# Engineering a nanobody against Regulator of microtubule dynamics protein 1

The target is Regulator of microtubule dynamics protein 1 from *Phytophthora*.

Target sequence: MVSAEALQVDELNNDITFDRRELLNKLKEMHAAHPEDIGVIWRLTRACYDVSNLKATSDNEKKNLIYDAHDIIKKALDLTQDNAEVHNW

Starting nanobody, numbered sequentially rather than by an antibody scheme: DVQLQASGGGSVQAGGSLRLSCVASQNLDSLYFMGWYRQVPGSQRERVALIFTFGTFYAGSVEGRFTISRDNAKNSIYLQMNNLKPEDSAVYYCRAISDRSYWGQGTQVTVSS

Predicted structure:
């Protein structure tokens, strides 16, 4: 289910004039409030990639953004992993 | 519910190539992202590659050798596996992620030295 906040973010994302760093910051706040919401997490990952591709983004910041995005998504996917192996008692 | 049909596995010699395919039962744009995982007996499934509309992610052990791609018209993702090594031998699984996680049936890849 897509929340009102997620819909607002998607409208801002489609607006090419909206500052990509502001969008990233908004999604960091949303993620802090909803740390296990996969809909927020993949949008945050998208925002990290978008900022990493800006011309002004240094090579070091680009690397950190991509690492952070991958770390966030890995943790989320570990939380959604199939529990069948755990229940074989 | 998303149903996933993986294919393209087989046996090859080291240094060879294979291309895996995964067909989803619905439009890929209705999903957040998809990926490939692999599993050897006695181990947990290992993330190999993820694909989003905006980018891709690769495990370090396959980066530069494997390429994930998608074709929205065919509701499919692919994994092009080049320069295969014996340690790439595993059952490969396609995964789709939305509000839930969906898994396809595995397809076996066997790389002989």
């Amino acid at each position: 289910m897509v929340s009102a906040e997620a819909l607002q973010v998607d409208e801002l994302n489609n607006d090419i004039t909206f500052d990509r760093r502001e969008l990233l910051n908004k999604l960091k706040e949303m993620h802090a409030a909803h740390p296990e919401d996969i809909g927020v997490i993949w949008r945050l990952t998208r925002a990290c990639y978008d900022v990493s591709n800006l011309k002004a983004t240094s090579d070091n910041e680009k690397k950190n953004l991509i690492y952070d995005a991958h770390d966030i998504i890995k943790k989320a996917l570990d939380l959604t992993q199939d529990n069948a192996e755990v229940h074989n008692w | 519910d998303v149903q996933l049909q993986a294919s393209g596995g087989g046996s090859v010699q080291a240094g060879g190539s294979l291309r895996l395919s995964c067909v989803a039962s619905q439009n890929l744009d209705s999903l957040y992202f998809m990926g490939w995982y692999r599993q050897v007996p006695g181990s947990q499934r290992e993330r190999v590659a993820l694909i989003f509309t905006f980018g891709t992610f690769y495990a370090g052990s396959v980066e530069g050798r494997f390429t994930i791609s998608r074709d929205n018209a065919k509701n499919s993702i692919y994994l092009q596996m080049n320069n295969l090594k014996p340690e790439d031998s595993a059952v490969y699984y396609c995964r789709a992620i939305s509000d839930r996680s969906y898994w396809g049936q595995g397809t076996q890849v066997t790389v002989s030295s």

All structures and binding outcomes described here are computed predictions, not experimental measurements.

## 1. F54E

Replacing the binder's Phe54 with glutamate sends computed binding sharply down. In the starting design, this CDR2 ring lies against the target's helical residues Trp42, Thr45, Arg46 and Tyr49. The variant has no reliable pose, suggesting that a possible charge pair with Arg46 cannot replace the nonpolar packing.

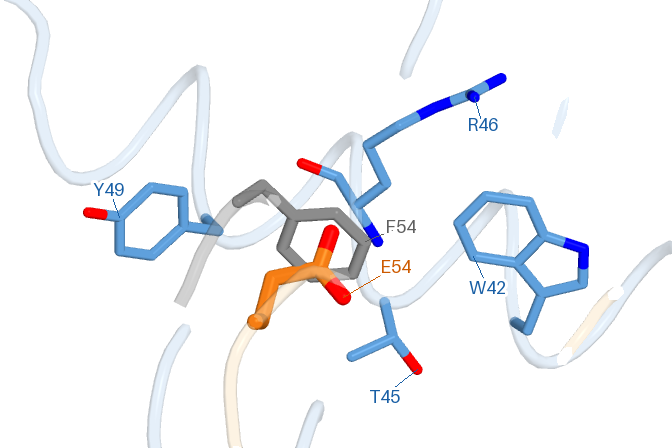
F54E is shown with the old side chain in gray, the new one in orange, and target Trp42, Thr45, Arg46 and Tyr49 in blue. Each close-up shows one of several predicted models, with close polar atoms joined by dashes; the text goes by what most predictions agree on, which may be fewer bonds.

## 2. D29S, F54L, F57M and D99S

With D29S, F54L, F57M and D99S, the variant comes out behind in the prediction. Binder Asp29 and Asp99 originally make little or no contact, whereas Phe57 rests on target His70 and Lys74. Losing the rings at 54 and 57 is a plausible cause, but the pose is uncertain and the effects cannot be separated.

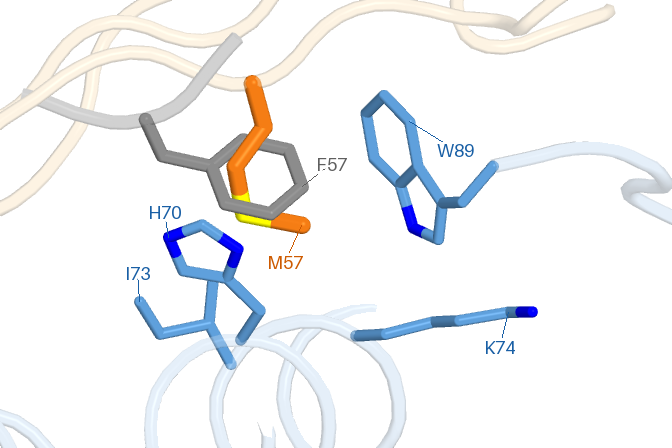
F57M is shown near target His70, Ile73, Lys74 and Trp89.

## 3. F54Y

F54Y puts the variant far behind in the prediction. Tyrosine adds only a hydroxyl to the ring, yet the binder can no longer be placed reliably. The site around target Trp42 and Tyr49 may lack the room or the hydrogen-bond partner for that group.

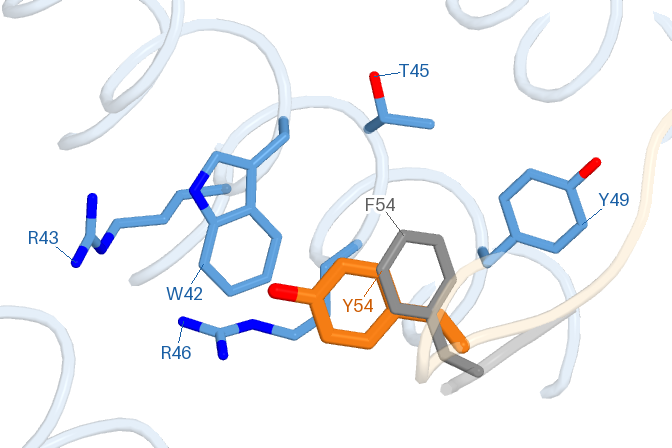
F54Y is laid onto the earlier pose beside target Trp42, Arg43, Thr45, Arg46 and Tyr49.

## 4. Y32L

Computed binding drops steeply with Y32L in CDR1. Binder Tyr32 covers target Ile38, Gly39 and Trp42, while the leucine variant has no well-defined pose. Glycine leaves a flat patch on a helix, which a ring probably covers better than a branched side chain.

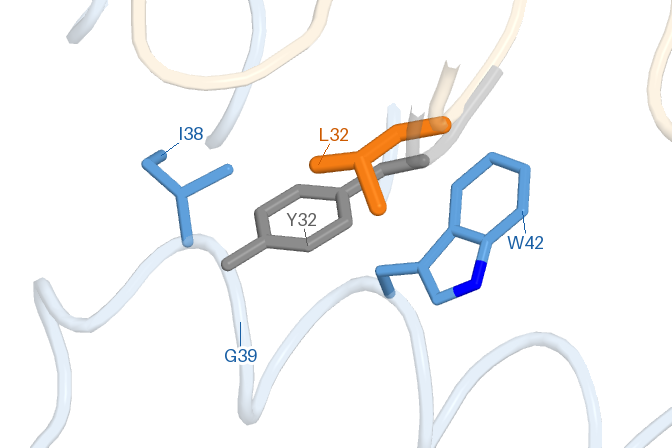
Y32L is shown with target Ile38, Gly39 and Trp42.

## 5. Y32K, F33S, F52H and I97M

The combination of Y32K, F33S, F52H and I97M comes out far behind in the prediction. Binder Phe33 originally bridges target Ile38, Trp42, Ile73 and Leu77, Phe52 meets Ile73, and Ile97 only grazes Ile38. No dependable pose remains, probably because much of the binder's aromatic face becomes polar at once.

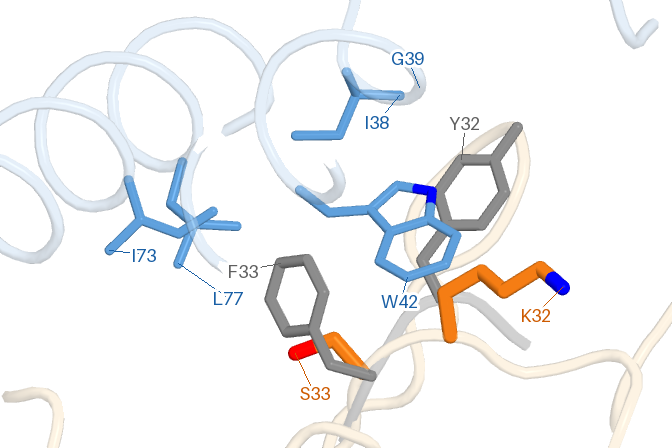
Y32K and F33S are laid onto the earlier pose beside target Ile38, Gly39, Trp42, Ile73 and Leu77.

## 6. D29S, L31F, F57L and S98D

D29S, L31F, F57L and S98D leave computed binding about level. Binder positions 29 and 31 still make no lasting contact, and 98 still just brushes target Ile38. Leu57 keeps the packing against target His70 and Lys74, suggesting that a ring is optional there. Binder Tyr32 and Phe52 gain contacts with target Trp42 without a net benefit, and the starting nanobody remains the best design so far.

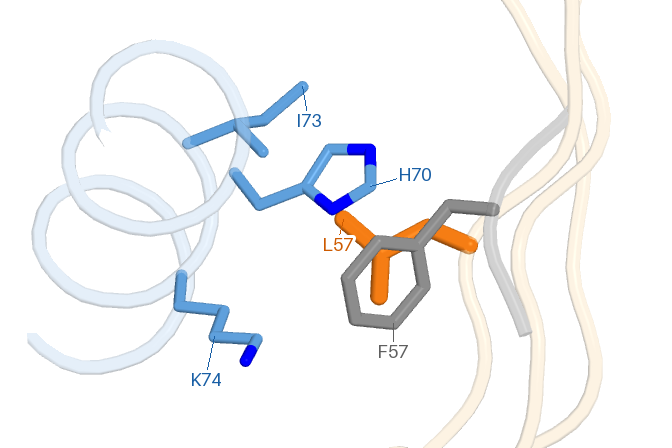
F57L is shown with target His70, Ile73 and Lys74.

## 7. Y32L, F33V, F57H and R95W

Computed binding goes far down with Y32L, F33V, F57H and R95W. The binder loses the CDR1 rings that meet target Ile38 and Trp42, along with the arginine that hydrogen-bonds to target Thr80, and its pose is unresolved. Y32L is damaging enough alone to account for this, so the result says little about the other changes.

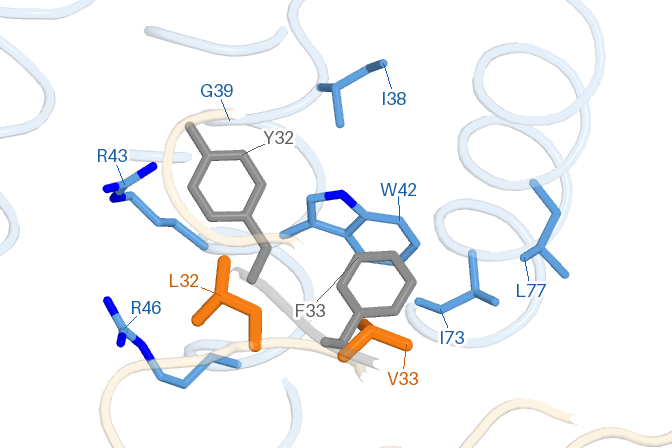
Y32L and F33V are shown with target residues including Ile38, Trp42, Ile73 and Leu77.

## 8. L50E

The CDR2 change L50E falls far behind in the prediction. Binder Leu50 makes a hydrophobic contact with target Leu77, and the glutamate variant finds no convincing pose. The likely cost is stripping water from a charge beside a nonpolar surface.

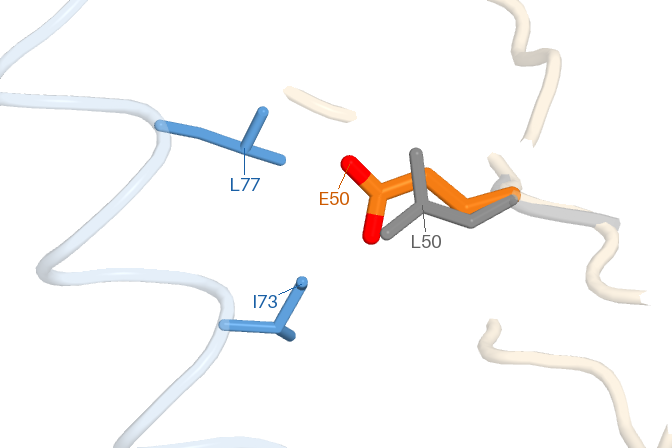
L50E is laid onto the earlier pose near target Ile73 and Leu77.

## 9. F33L

With F33L, computed binding goes down. Leucine is still hydrophobic, but may be too small to reach from target Ile38 and Trp42 across to Ile73 and Leu77 as the ring does. The new pose is too uncertain to confirm this.

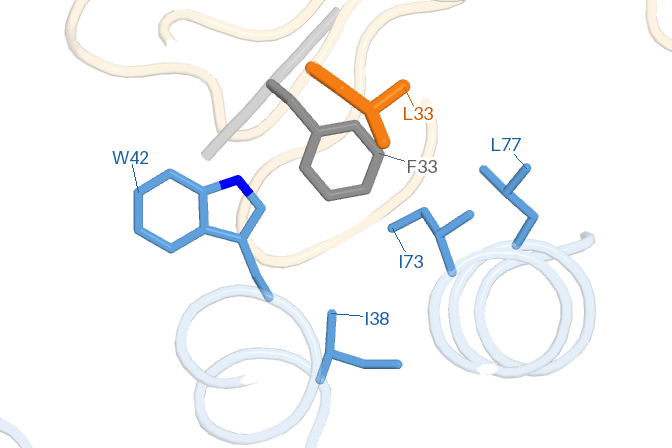
F33L is shown among target Ile38, Trp42, Ile73 and Leu77.

## 10. F54D

F54D brings a large drop in computed binding. Like glutamate, aspartate puts a charge where a ring lay against target Trp42 and Tyr49, and no reliable pose results. This site appears to prefer nonpolar bulk despite the nearby target Arg46.

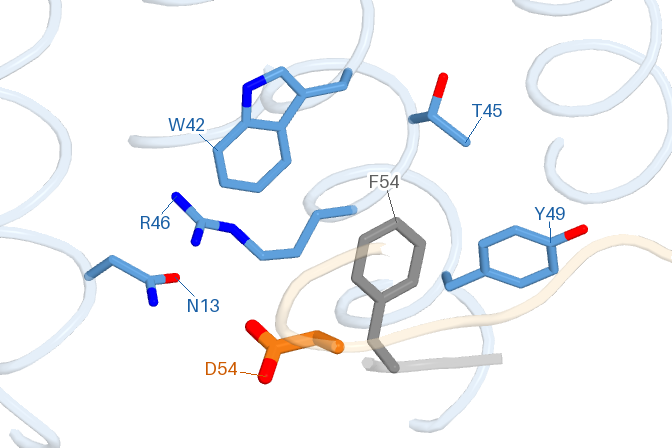
F54D is shown with target Asn13, Trp42, Thr45, Arg46 and Tyr49.

## 11. F52I, T56I, I97S and D99E

A variant carrying F52I, T56I, I97S and D99E comes out far behind in the prediction. Of the binder residues replaced, only Phe52 makes substantial contact, with target Ile73. Its loss is a reasonable suspect, though the grouped changes and uncertain pose leave the cause open.

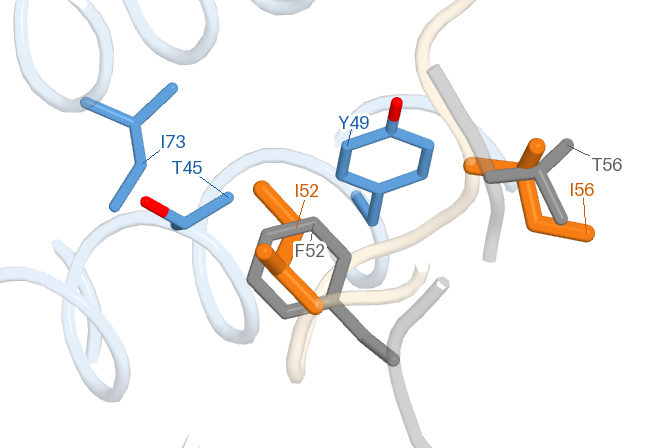
F52I and T56I are laid onto the earlier pose beside target Thr45, Tyr49 and Ile73.

## 12. T53D, F57M, D99R and S101N

Together, T53D, F57M, D99R and S101N send computed binding up. The binder's flexible Met57 lies along target Ala69, His70 and Ile73, where Phe57 met His70 and Lys74. In CDR3, Arg99 packs against target Val2, whereas Asp99 only grazed Met1.

Binder Asn101 now brushes target Thr80, Asp53 makes no steady contact, and framework Arg45 reaches target Gln81. Broader packing may explain the gain, but no single change can be credited. All four are carried forward in the best design so far.

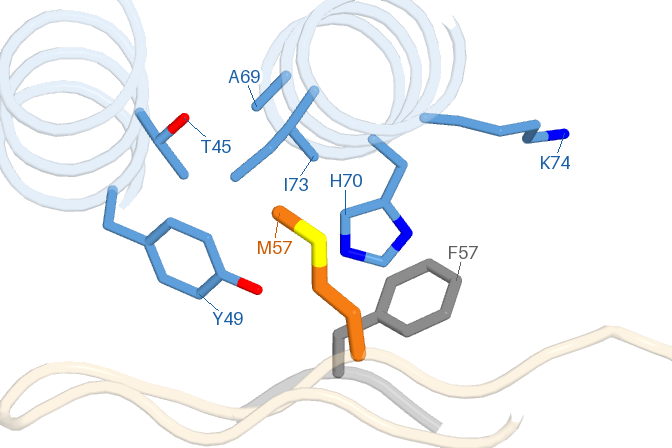
F57M is shown with target residues including Ala69, His70, Ile73 and Lys74.

## 13. F54L

F54L comes out behind the best design so far in the prediction. Binder Leu54 still meets target Thr45, Arg46 and Tyr49, but misses Trp42. As the pose shifts, binder Met57 reaches target Lys74 and Ile97 reaches target Leu77, while Arg45 leaves target Gln81. Leucine seems to supply part of the ring's nonpolar packing, consistent with a milder loss than glutamate, aspartate or tyrosine causes.

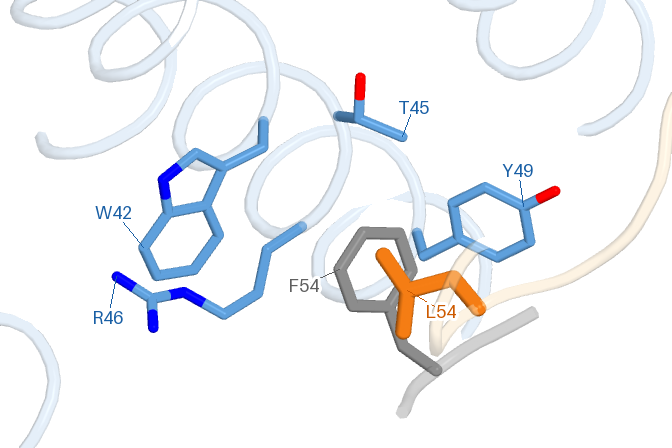
F54L is shown with target Trp42, Thr45, Arg46 and Tyr49.

## 14. Y32T

Y32T drives computed binding far down. Binder Tyr32 covers target Ile38, Gly39 and Trp42 and makes a backbone hydrogen bond to Trp42, while the threonine variant cannot be placed reliably. As with leucine, the smaller, branched side chain probably cannot replace a broad ring.

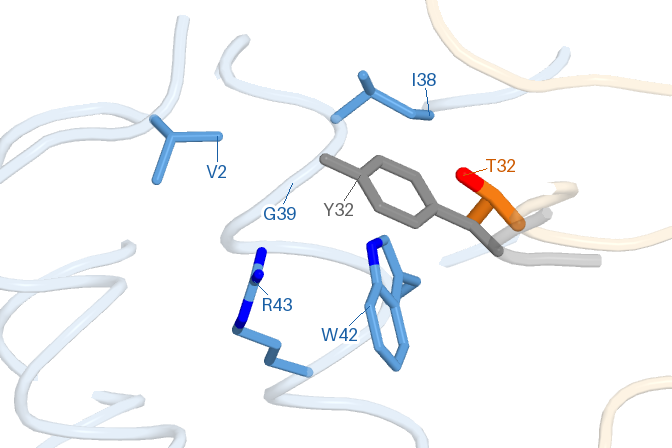
Y32T is shown with target Val2, Ile38, Gly39, Trp42 and Arg43.

## 15. S98F

The CDR3 change S98F comes out ahead in the prediction. Binder Ser98 only skimmed target Ile38, whereas Phe98 makes a backbone hydrogen bond to Asn88 in a target loop. In the shifted pose, binder Tyr32 hydrogen-bonds to target Arg43 and Phe52 reaches target Thr45 and Tyr49, though binder Arg45 loses target Gln81. The benefit may come from this repositioning more than from the new ring's own contacts. S98F is kept.

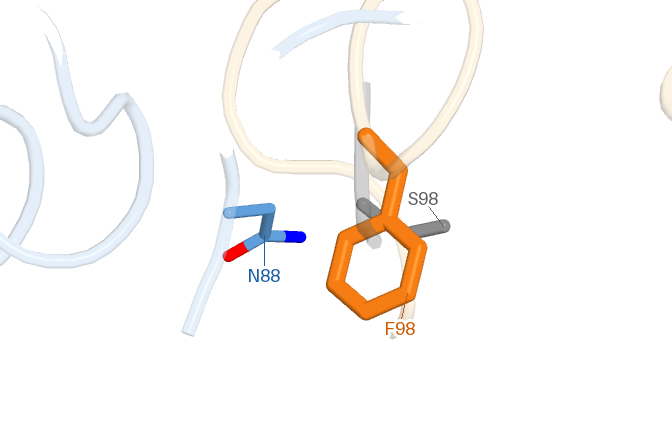
S98F is shown with target Asn88.

## 16. R95W

With R95W alone, computed binding goes up. Binder Trp95 keeps arginine's packing against target Leu77 but gives up its hydrogen bonds to Leu77 and Thr80. The pose shifts, bringing framework Tyr37 and Gln44 against target Val86, with Gln44 also hydrogen-bonding to the backbone of target Ala84.

These gains appear to outweigh the losses, which also include binder Phe33 and Leu50 leaving target Leu77, and binder Arg47 leaving target Lys74. R95W joins the best design so far. Its presence in variant 7 shows that a losing combination can contain a change that helps in another setting.

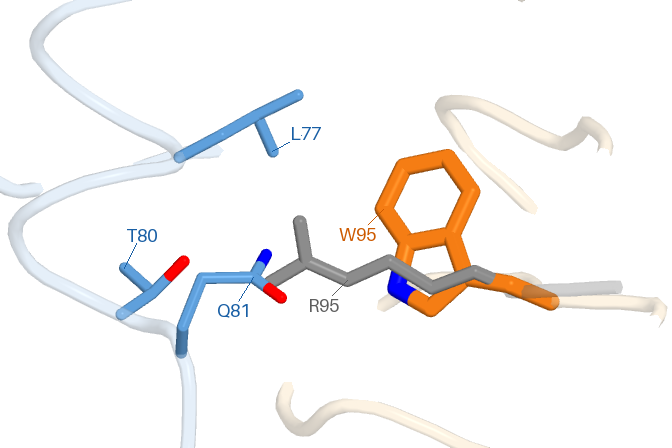
R95W is shown with target Leu77, Thr80 and Gln81.

## 17. Y32A, F33V, F54P and I97H

Combining Y32A, F33V, F54P and I97H leaves the variant far behind in the prediction. The changes remove the binder rings around target Trp42 and replace Ile97, which by now packs against target Ile38 and Leu77. Proline may also distort CDR2. With no reliable pose, the loss cannot be divided among the changes, and none is kept.

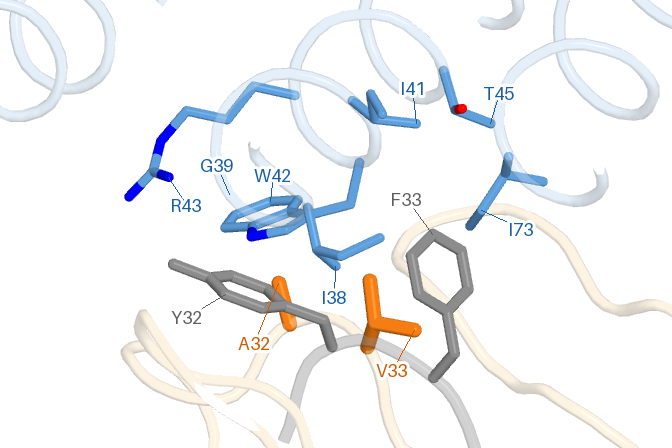
Y32A and F33V are shown with target residues including Ile38, Gly39, Trp42, Arg43 and Ile73.

## What the target wants from a binder

The best design overall is variant 16, which carries T53D, F57M, R95W, S98F, D99R and S101N. It comes out far ahead of the starting nanobody in the prediction, with a confidently modelled interface.

Final sequence: DVQLQASGGGSVQAGGSLRLSCVASQNLDSLYFMGWYRQVPGSQRERVALIFDFGTMYAGSVEGRFTISRDNAKNSIYLQMNNLKPEDSAVYYCWAIFRRNYWGQGTQVTVSS

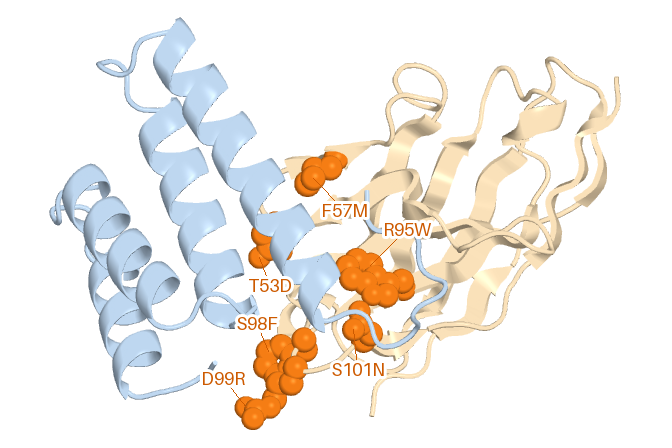
The final complex is shown with the target in pale blue, the binder in pale orange, and side chains that differ from the start as orange spheres.

The predictions favor an aromatic core against the target's helices, with binder Tyr32, Phe33 and Phe54 gathered around target Trp42. Every single replacement tried at these positions lowers computed binding. Binder Phe52 and Ile97 extend this hydrophobic face, though neither is tested alone. Position 57 appears more tolerant, with leucine or methionine able to pack against target His70 and Lys74.

In CDR3, the predictions favor tryptophan at 95, against target Leu77, and phenylalanine at 98. Both changes shift the pose, and in the final model the binder's framework meets the target loop from Ala84 to Trp89 through packing and backbone hydrogen bonds. Binder Asp53, Met57, Arg99 and Asn101 are supported only as a group.

The predictions argue against smaller, nonaromatic side chains at binder positions 32, 33 and 54, against a negative charge or even an added hydroxyl at 54, and, at least in the starting pose, against glutamate at 50.